# Tuning a minibinder against a Bdellovibrionales acylphosphatase

Target acylphosphatase: MSLVLRHYLISGRVQGVGYRAFSQEQAESLGLKGWVRNLNSGEVEILAEGSPFALQEFEKALKEGPASSQVDGLKFVDLSDPMELSGFEVIENGEEPWRKDSFV

Starting minibinder, 81 residues: MNSFLNWTREELEEEVELLYDFYRERGANLEELLDKVDEYFDYQYNRYKELGYSEEELSVLDERRRFFKEVIKELWRRDNQ

Co-folded model of the target and the binder:
Amino acid sequence: MSLVLRHYLISGRVQGVGYRAFSQEQAESLGLKGWVRNLNSGEVEILAEGSPFALQEFEKALKEGPASSQVDGLKFVDLSDPMELSGFEVIENGEEPWRKDSFV
Amino acid sequence: MNSFLNWTREELEEEVELLYDFYRERGANLEELLDKVDEYFDYQYNRYKELGYSEEELSVLDERRRFFKEVIKELWRRDNQ
């Protein structure tokens, strides 16, 4: 099966509103592998691996977010290197994006 | 493996089967499945256009949309004979 590895930054009112748990739940329902975390910037960062179809459905959910959130932006880049990921985890907060060269 | 726009026919067949299985498990009829194909390609067109792809590069999506619909109809006939 052909897979895409996609790296996201989500901005807006997305921390302290259940966004990470929501993201994990959506990713699990779509069979995506990866992780989600808060960044010191106030953004939420996600790494997800799956089919383009699954990622598109995930992105629709991420743009809506849980009821108390407000998503102001969702950026992503596709990464070329496969990774060995199992499950979809909420991980510890980070100071900076996992790969700085992925954005901006 | 980098760009979805460069996927082979076999990779595209795998993708449309995932779309079909996902919505069929959720009760979609044929009309709804074909609508979901349109949504899938409309999303891709808009996203790749935002990423700066040319209209020539994006033209492949029209052919793929037709291909997906053909495969969806075939899968439907297989499952509803």

The site on the target ran along a helix carrying Pro52, Phe53, Gln56, Glu57, Glu59 and Lys60, with Leu30 nearby. It extended to the strand residues Arg6, Phe76 and Asp78 and to Ser2 at the N-terminus. The binder met this surface with two helices and its N-terminal loop.

None of these binders was made or assayed, so every structure and binding effect here is a prediction. Each round applied a mutation to the running best, initially the starting design.

## The Phe53 patch and the strand edge

Round 1 tried F22M in the binder's first helix, where Phe22 lay against the target's Leu30 and Phe53. The mutation was predicted to make binding weaker. No reliable bound arrangement emerged, and it was dropped. A flexible methionine probably covered this hydrophobic patch less well than a flat, rigid ring.

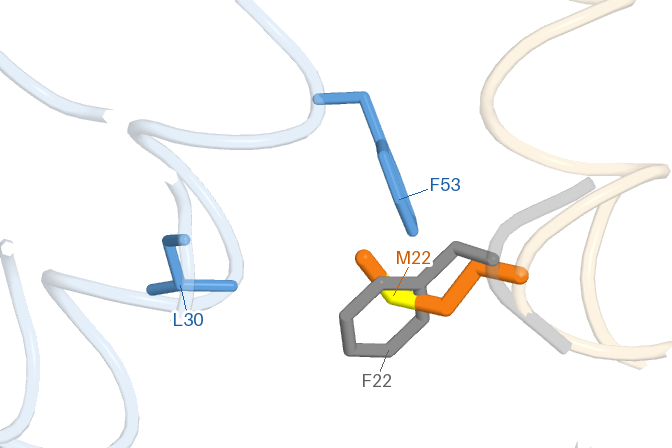
F22M beside the target's Leu30 and Phe53, with the old side chain in gray, the new one in orange and target residues in blue. Dashes in these pictures mark polar contacts in a single prediction; the discussion ignores those that don't recur across predictions.

In round 2, R47L replaced an arginine in the binder's second helix that rested on the target's Phe76. Relative to the running best, it seemed to leave predicted complex formation unaffected, and it was not kept. Leu47 still touched Phe76, suggesting that either side chain's hydrocarbon portion could supply that contact.

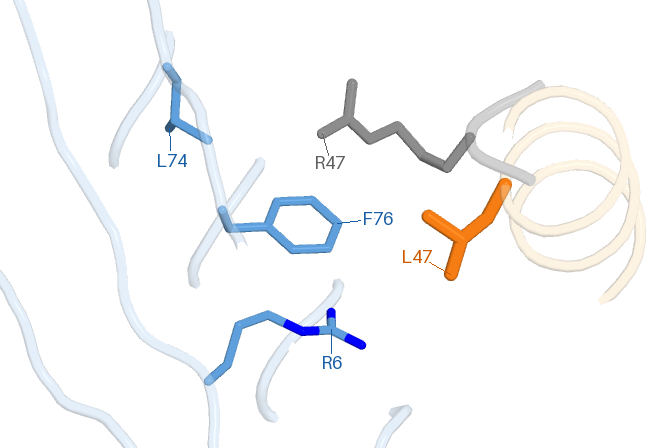
R47L with the target's Arg6, Leu74 and Phe76.

Round 3 was Y40Q, also in the second helix. The binder's Tyr40 packed against the target's Phe53 and hydrogen-bonded through its backbone to Gln56. For this variant, predicted affinity declined sharply. Its placement on the target became uncertain, perhaps because a polar, flexible glutamine could not replace the ring. Tyr40 stayed.

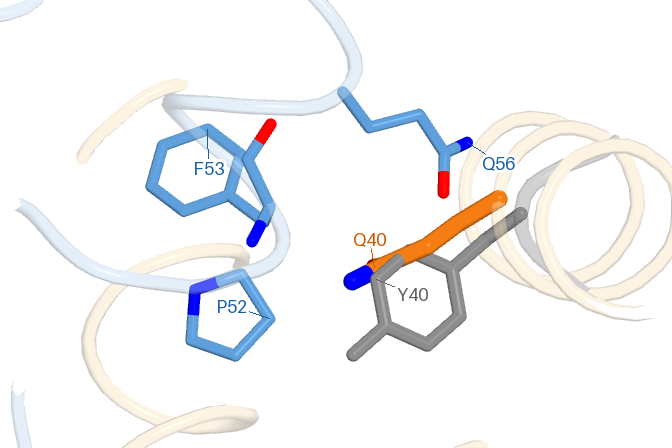
Y40Q near the target's Pro52, Phe53 and Gln56.

Round 4 introduced E15D in the first helix. The binder's Glu15 touched the target's Pro52 and Phe53 and hydrogen-bonded to the Phe53 backbone. Variant versus running best: they were expected to bind about the same, so Glu15 remained. Asp15 kept the hydrogen bond and the Pro52 contact, which may have been enough. Elsewhere, the binder's Leu51 reached the target's Phe76, while its Glu39 lost a salt bridge to the target's Lys60.

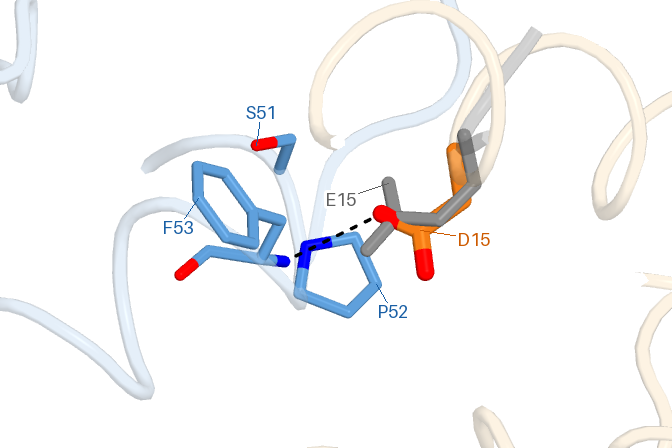
E15D alongside the target's Ser51, Pro52 and Phe53.

## The second helix opposite Gln56

Round 5 put Y40V in place of the binder tyrosine that met the target's Phe53 and Gln56. When this was modeled, the complex was strongly destabilized, and the mutation was discarded. No dependable docking mode remained. Valine is hydrophobic, but was probably too short to fill the space left by the ring.

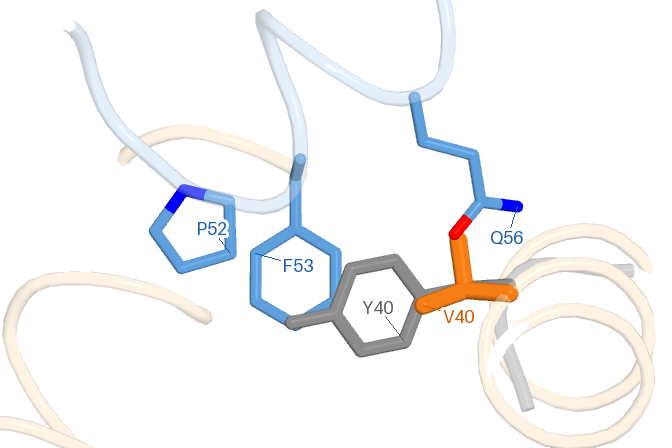
Y40V with the target's Pro52, Phe53 and Gln56.

Round 6 tested Y40L, a longer aliphatic replacement for that same ring against the target's Phe53. Predicted affinity afterward was greatly reduced, and Tyr40 again stayed. This variant also lacked a well-defined bound position, so hydrophobicity with extra reach apparently could not substitute for tyrosine's shape.

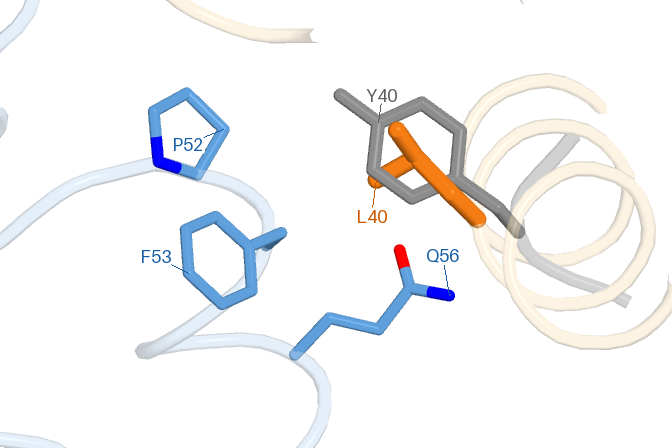
Y40L facing the target's Pro52, Phe53 and Gln56.

Round 7 used Y40W, enlarging the aromatic group that lay on the target's Phe53. It made predicted binding much weaker and was rejected. The complex could not be placed with any certainty. The indole may have been too bulky, which would mean this position needed a ring of a particular size.

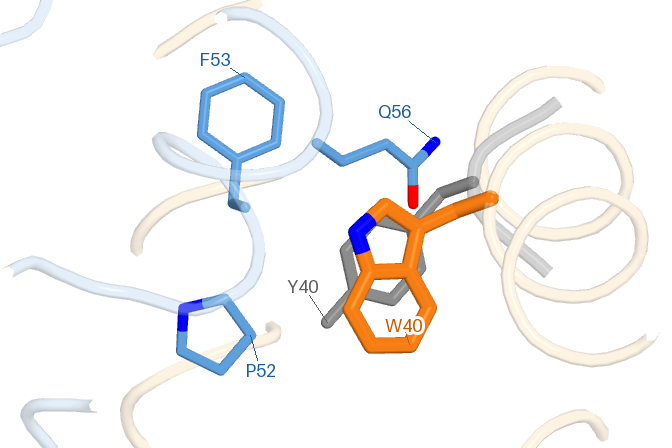
Y40W next to the target's Pro52, Phe53 and Gln56.

Round 8 moved one helical turn along to Y43T. The binder's Tyr43 leaned on the target's Gln56 and hydrogen-bonded to Glu59. Relative to the running best, the mutation seemed to strongly favor complex formation in the model, and it was carried forward. Thr43 kept the Gln56 contact without the bond to Glu59. A compact side chain may have let the helix sit more comfortably, though the contacts alone did not explain so large a gain.

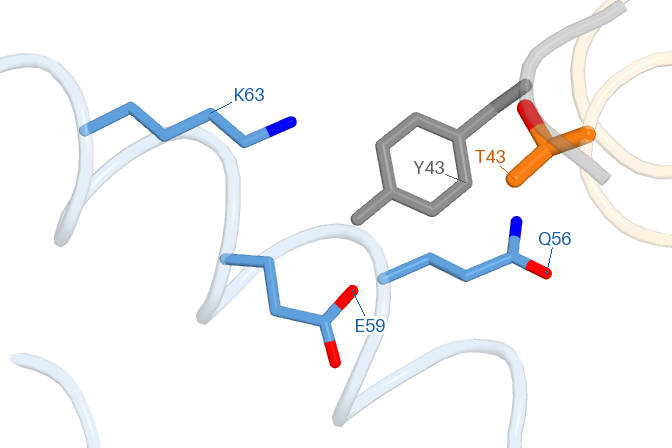
Y43T with the target's Gln56, Glu59 and Lys63.

## The two ends of the interface

Round 9 made F4V in the binder's N-terminal loop, where Phe4 had no consistent contact with the target. For this variant, computed affinity declined, so Phe4 was retained. Val4 only grazed the target's Pro52, and the binder's Leu18 came away from the target's Phe53. Any effect was probably indirect, and its cause was unclear.

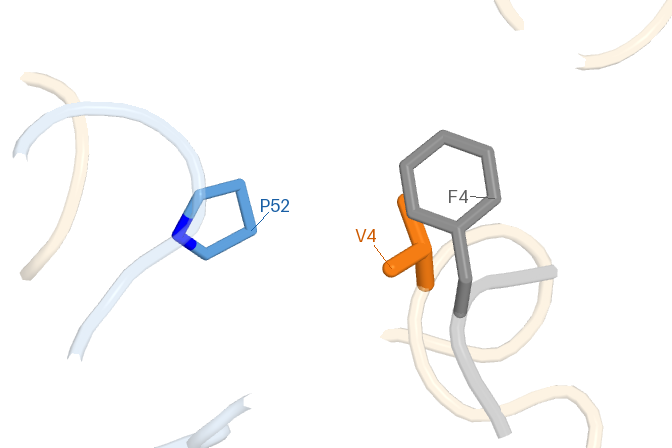
F4V near the target's Pro52.

Round 10 reversed a charge with R47E. In the running best, the binder's Arg47 rested on the target's Phe76 and hydrogen-bonded to its backbone. Set against that design, the variant was predicted to bind tighter, and it became the running best.

Glu47 kept the Phe76 packing and formed a salt bridge with the target's Arg6, despite sitting near the target's like-charged Glu59. Other contacts shifted too: the binder's Tyr48 gained a hydrogen bond to the target's Asp78, its Leu18 traded the target's Phe53 for Met1, and its Phe22 left the target's Leu30. Since neutral leucine had made no difference, the new charge pair was the likelier explanation than simply removing arginine.

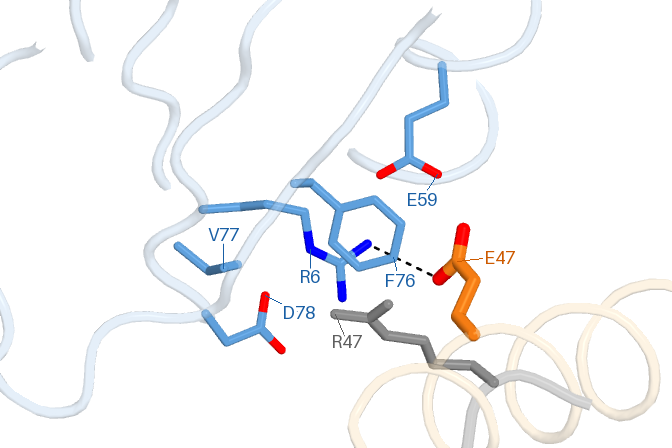
R47E among the target's Arg6, Glu59, Phe76, Val77 and Asp78.

## Around Pro52 and Phe53

Round 11 removed a hydroxyl with Y40F. The binder's Tyr40 now touched the target's Pro52, Phe53 and Gln56, with its backbone hydrogen-bonded to Gln56. In the model, the mutation strongly destabilized the complex, and it was not adopted. Phe40 preserved all those contacts, so they did not explain the drop. Farther away, hydrogen bonds from the binder's Trp7 and Glu15 to the target's Ser2 and Ser51, respectively, disappeared, hinting at a subtle change in seating.

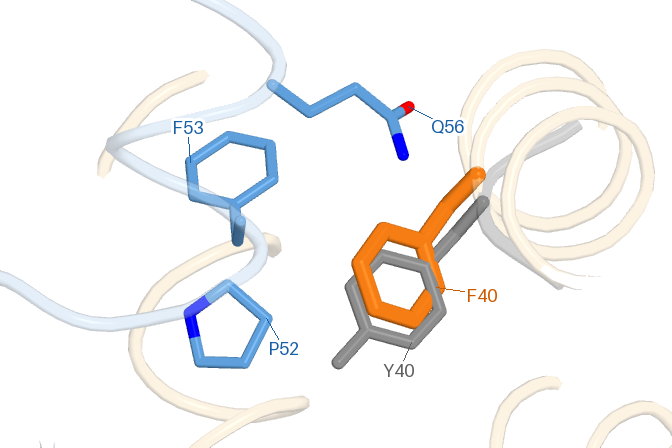
Y40F against the target's Pro52, Phe53 and Gln56.

Round 12 was E15Q. The binder's Glu15 lay against the target's Pro52 and Phe53, hydrogen-bonding to Ser51 and the Phe53 backbone. Expected affinity after the mutation was sharply reduced, so Glu15 stayed. No trustworthy pose was found. Given that aspartate had been tolerated, charge seemed to matter more than length. That made chemical sense, because Phe53 sat near the start of a helix, where free backbone NH groups welcome a carboxylate.

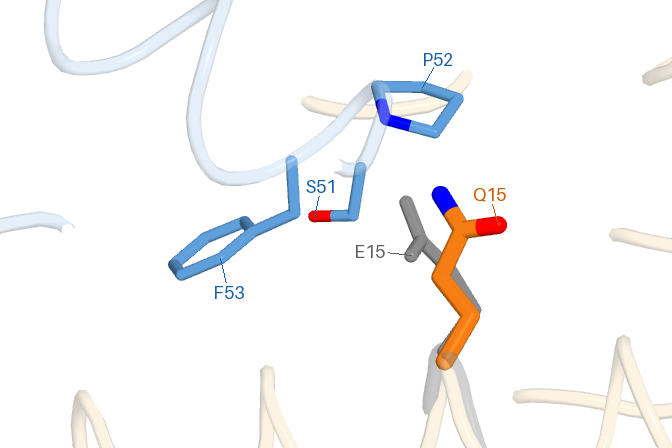
E15Q superimposed on the earlier design's pose, with the target's Ser51, Pro52 and Phe53.

In round 13, L19R replaced a leucine in the binder's first helix that packed against the target's Phe53. This made computed binding far weaker, and it was set aside. The variant had no convincing placement on the target. A long, charged side chain was probably costly to bury in such a nonpolar spot.

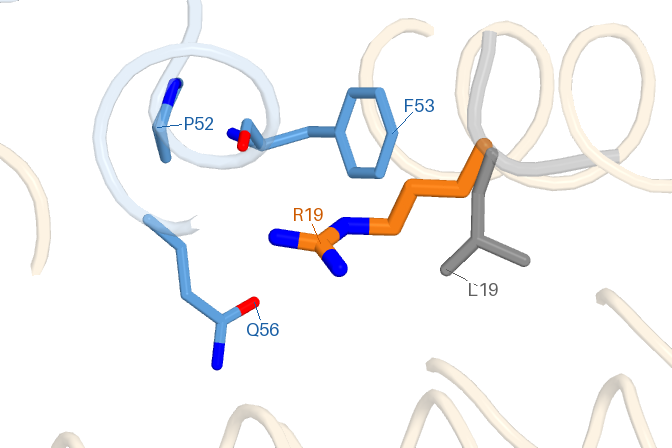
L19R with the target's Pro52, Phe53 and Gln56.

Round 14 tried F22Y, with the binder's Phe22 now touching the target's Phe53 and Glu57. Relative to the running best, modeled complex formation seemed unaffected, and Phe22 was kept. Tyr22 held those contacts and also reached the target's Leu30, while the binder's Tyr48 lost its bond to the target's Asp78. Together with the methionine result, this suggested that the ring mattered and the hydroxyl was optional.

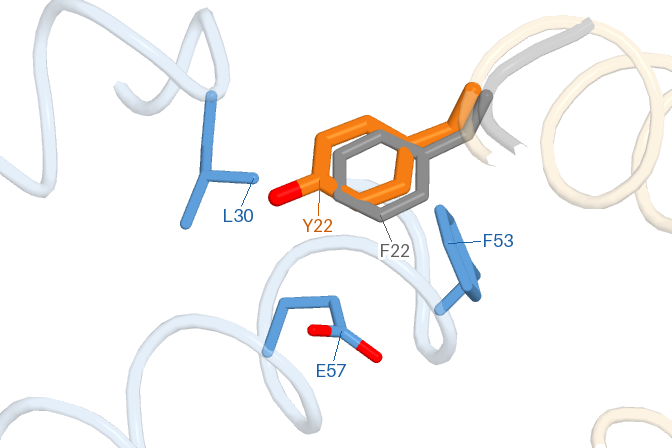
F22Y beside the target's Leu30, Phe53 and Glu57.

## The target's N-terminus and the Gln56 face

Round 15 shortened an acidic side chain with E11D. The binder's Glu11, in the first helix, rested against the target's Ser2. For this variant, predicted affinity improved, making it the running best. Asp11 touched the target's Met1 and Ser2 and hydrogen-bonded to the Met1 backbone. The shorter side chain may have positioned its carboxylate better, outweighing the loss of the binder's Trp7 hydrogen bond to Ser2 and its Leu18 contact with Met1.

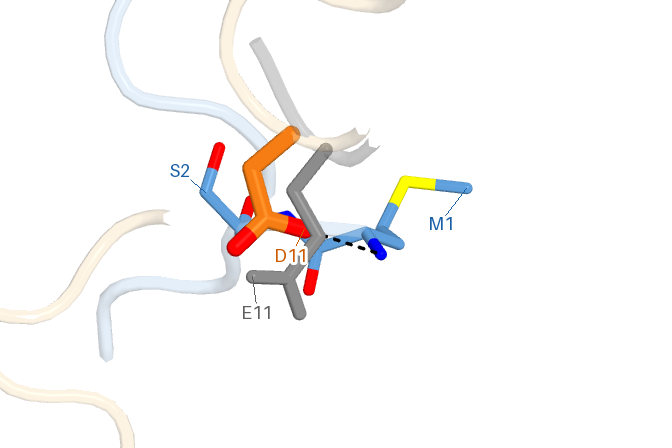
E11D at the target's Met1 and Ser2.

Round 16 tested T43N, where the binder's Thr43 sat against the target's Gln56. Compared with the running best, the variant was expected to bind more weakly, so Thr43 remained. Asn43 kept the contact and added a hydrogen bond to Gln56, but the binder's Asp11 stopped packing against the target's Met1. As with the original tyrosine, an extra hydrogen bond here seemed to count for less than threonine's compact fit.

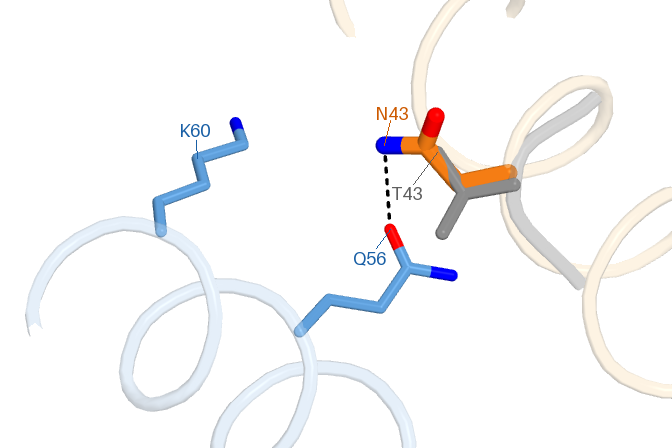
T43N with the target's Gln56 and Lys60.

Round 17 revisited Y40F with Asp11 in place. The binder's Tyr40 still met the target's Pro52, Phe53 and Gln56. When the mutation was modeled this time, the complex was essentially unaffected, and Tyr40 was retained. Phe40 reproduced the packing and the backbone hydrogen bond. The hydroxyl was therefore apparently dispensable in this background, although the local contacts did not explain the contrast with round 11.

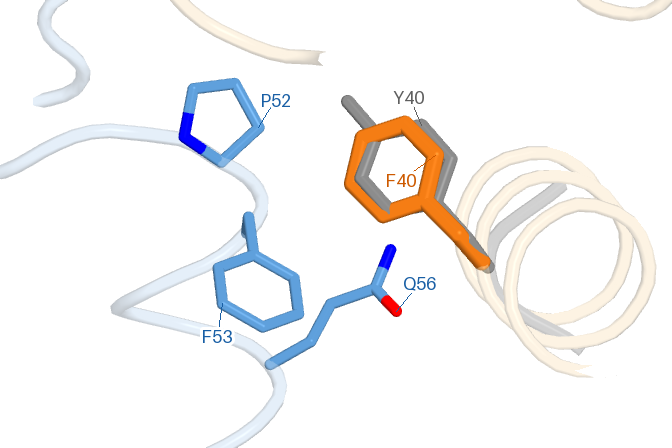
Y40F in the Asp11 background, with the target's Pro52, Phe53 and Gln56.

Round 18 returned to F4V, with the binder's Phe4 still lacking a steady partner on the target. Predicted affinity was about unchanged, and the mutation was not taken up. Val4 now packed against the target's Pro52, but the binder's Asp11 lost its hold on the target's Met1 and Ser2. Those changes may have canceled out. In neither background had valine offered an advantage.

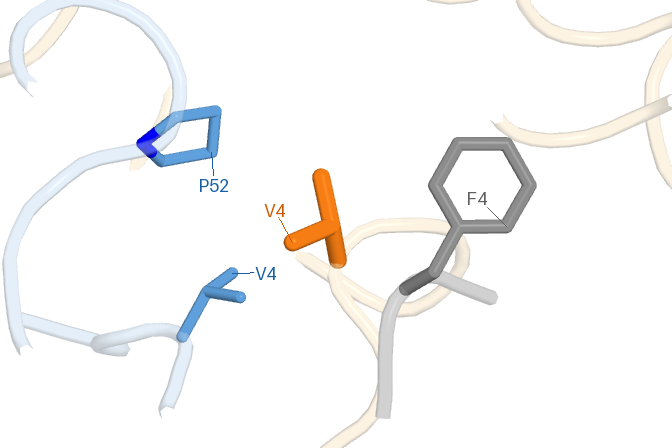
F4V with the target's Val4 and Pro52.

Round 19 made W7R in the binder's N-terminal loop, where Trp7 lay across the target's Ser2 and Pro52. It made predicted binding much weaker, so Trp7 stayed. Arg7 found no lasting contact, and the binder shifted. Its Asp11 left the target's N-terminus, while its Phe22 reached the target's Ala54 and its Arg26 bonded to the target's Ser29 backbone. The broad indole had probably anchored this end of the interface.

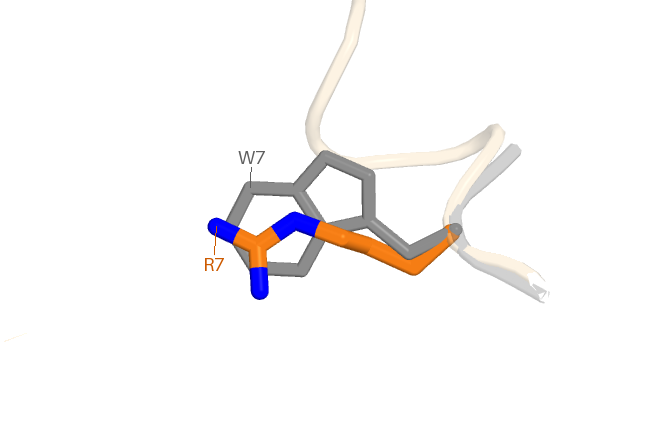
W7R with the earlier binder superimposed on the variant's pose and no target residues drawn.

## The whole interface

The best design overall carried E11D+Y43T+R47E. It had a confidently modeled interface and was predicted to bind far better than the starting design.

Final minibinder: MNSFLNWTREDLEEEVELLYDFYRERGANLEELLDKVDEYFDTQYNEYKELGYSEEELSVLDERRRFFKEVIKELWRRDNQ

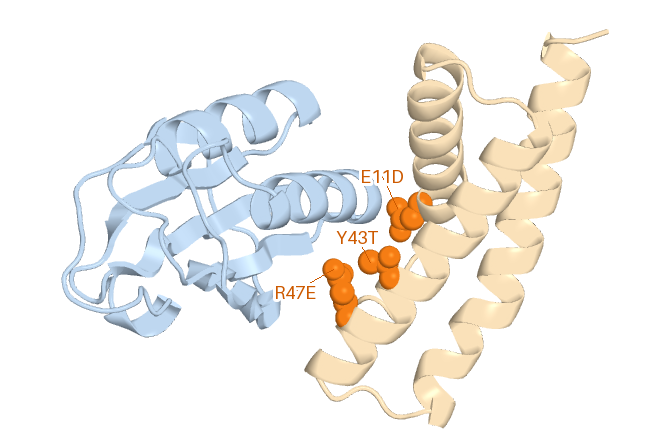
The final complex, with the target in pale blue, the binder in pale orange and the side chains that differ from the start as orange spheres.

For this target, the predictions favored a nonpolar enclosure around its Pro52 and Phe53. On the binder, that meant tryptophan at 7, leucine at 19, a phenylalanine or tyrosine ring at 22, and tyrosine at 40, where phenylalanine was tolerated in only one background. Arginine at 7 or 19, methionine at 22, and glutamine, aliphatic residues or tryptophan at 40 were the choices to avoid.

Around that center, they favored well-placed carboxylates on the binder: aspartate at 11 for the target's N-terminus, glutamate or aspartate at 15 for the Phe53 backbone, and glutamate at 47 for Arg6. The binder's Tyr23, Glu39, Tyr48 and Leu51 supplied further contacts but were never varied. Finally, the predictions favored keeping the charge at binder position 15 and placing a compact threonine at 43 against the target's Gln56, where tyrosine and asparagine did less well despite their hydrogen bonds.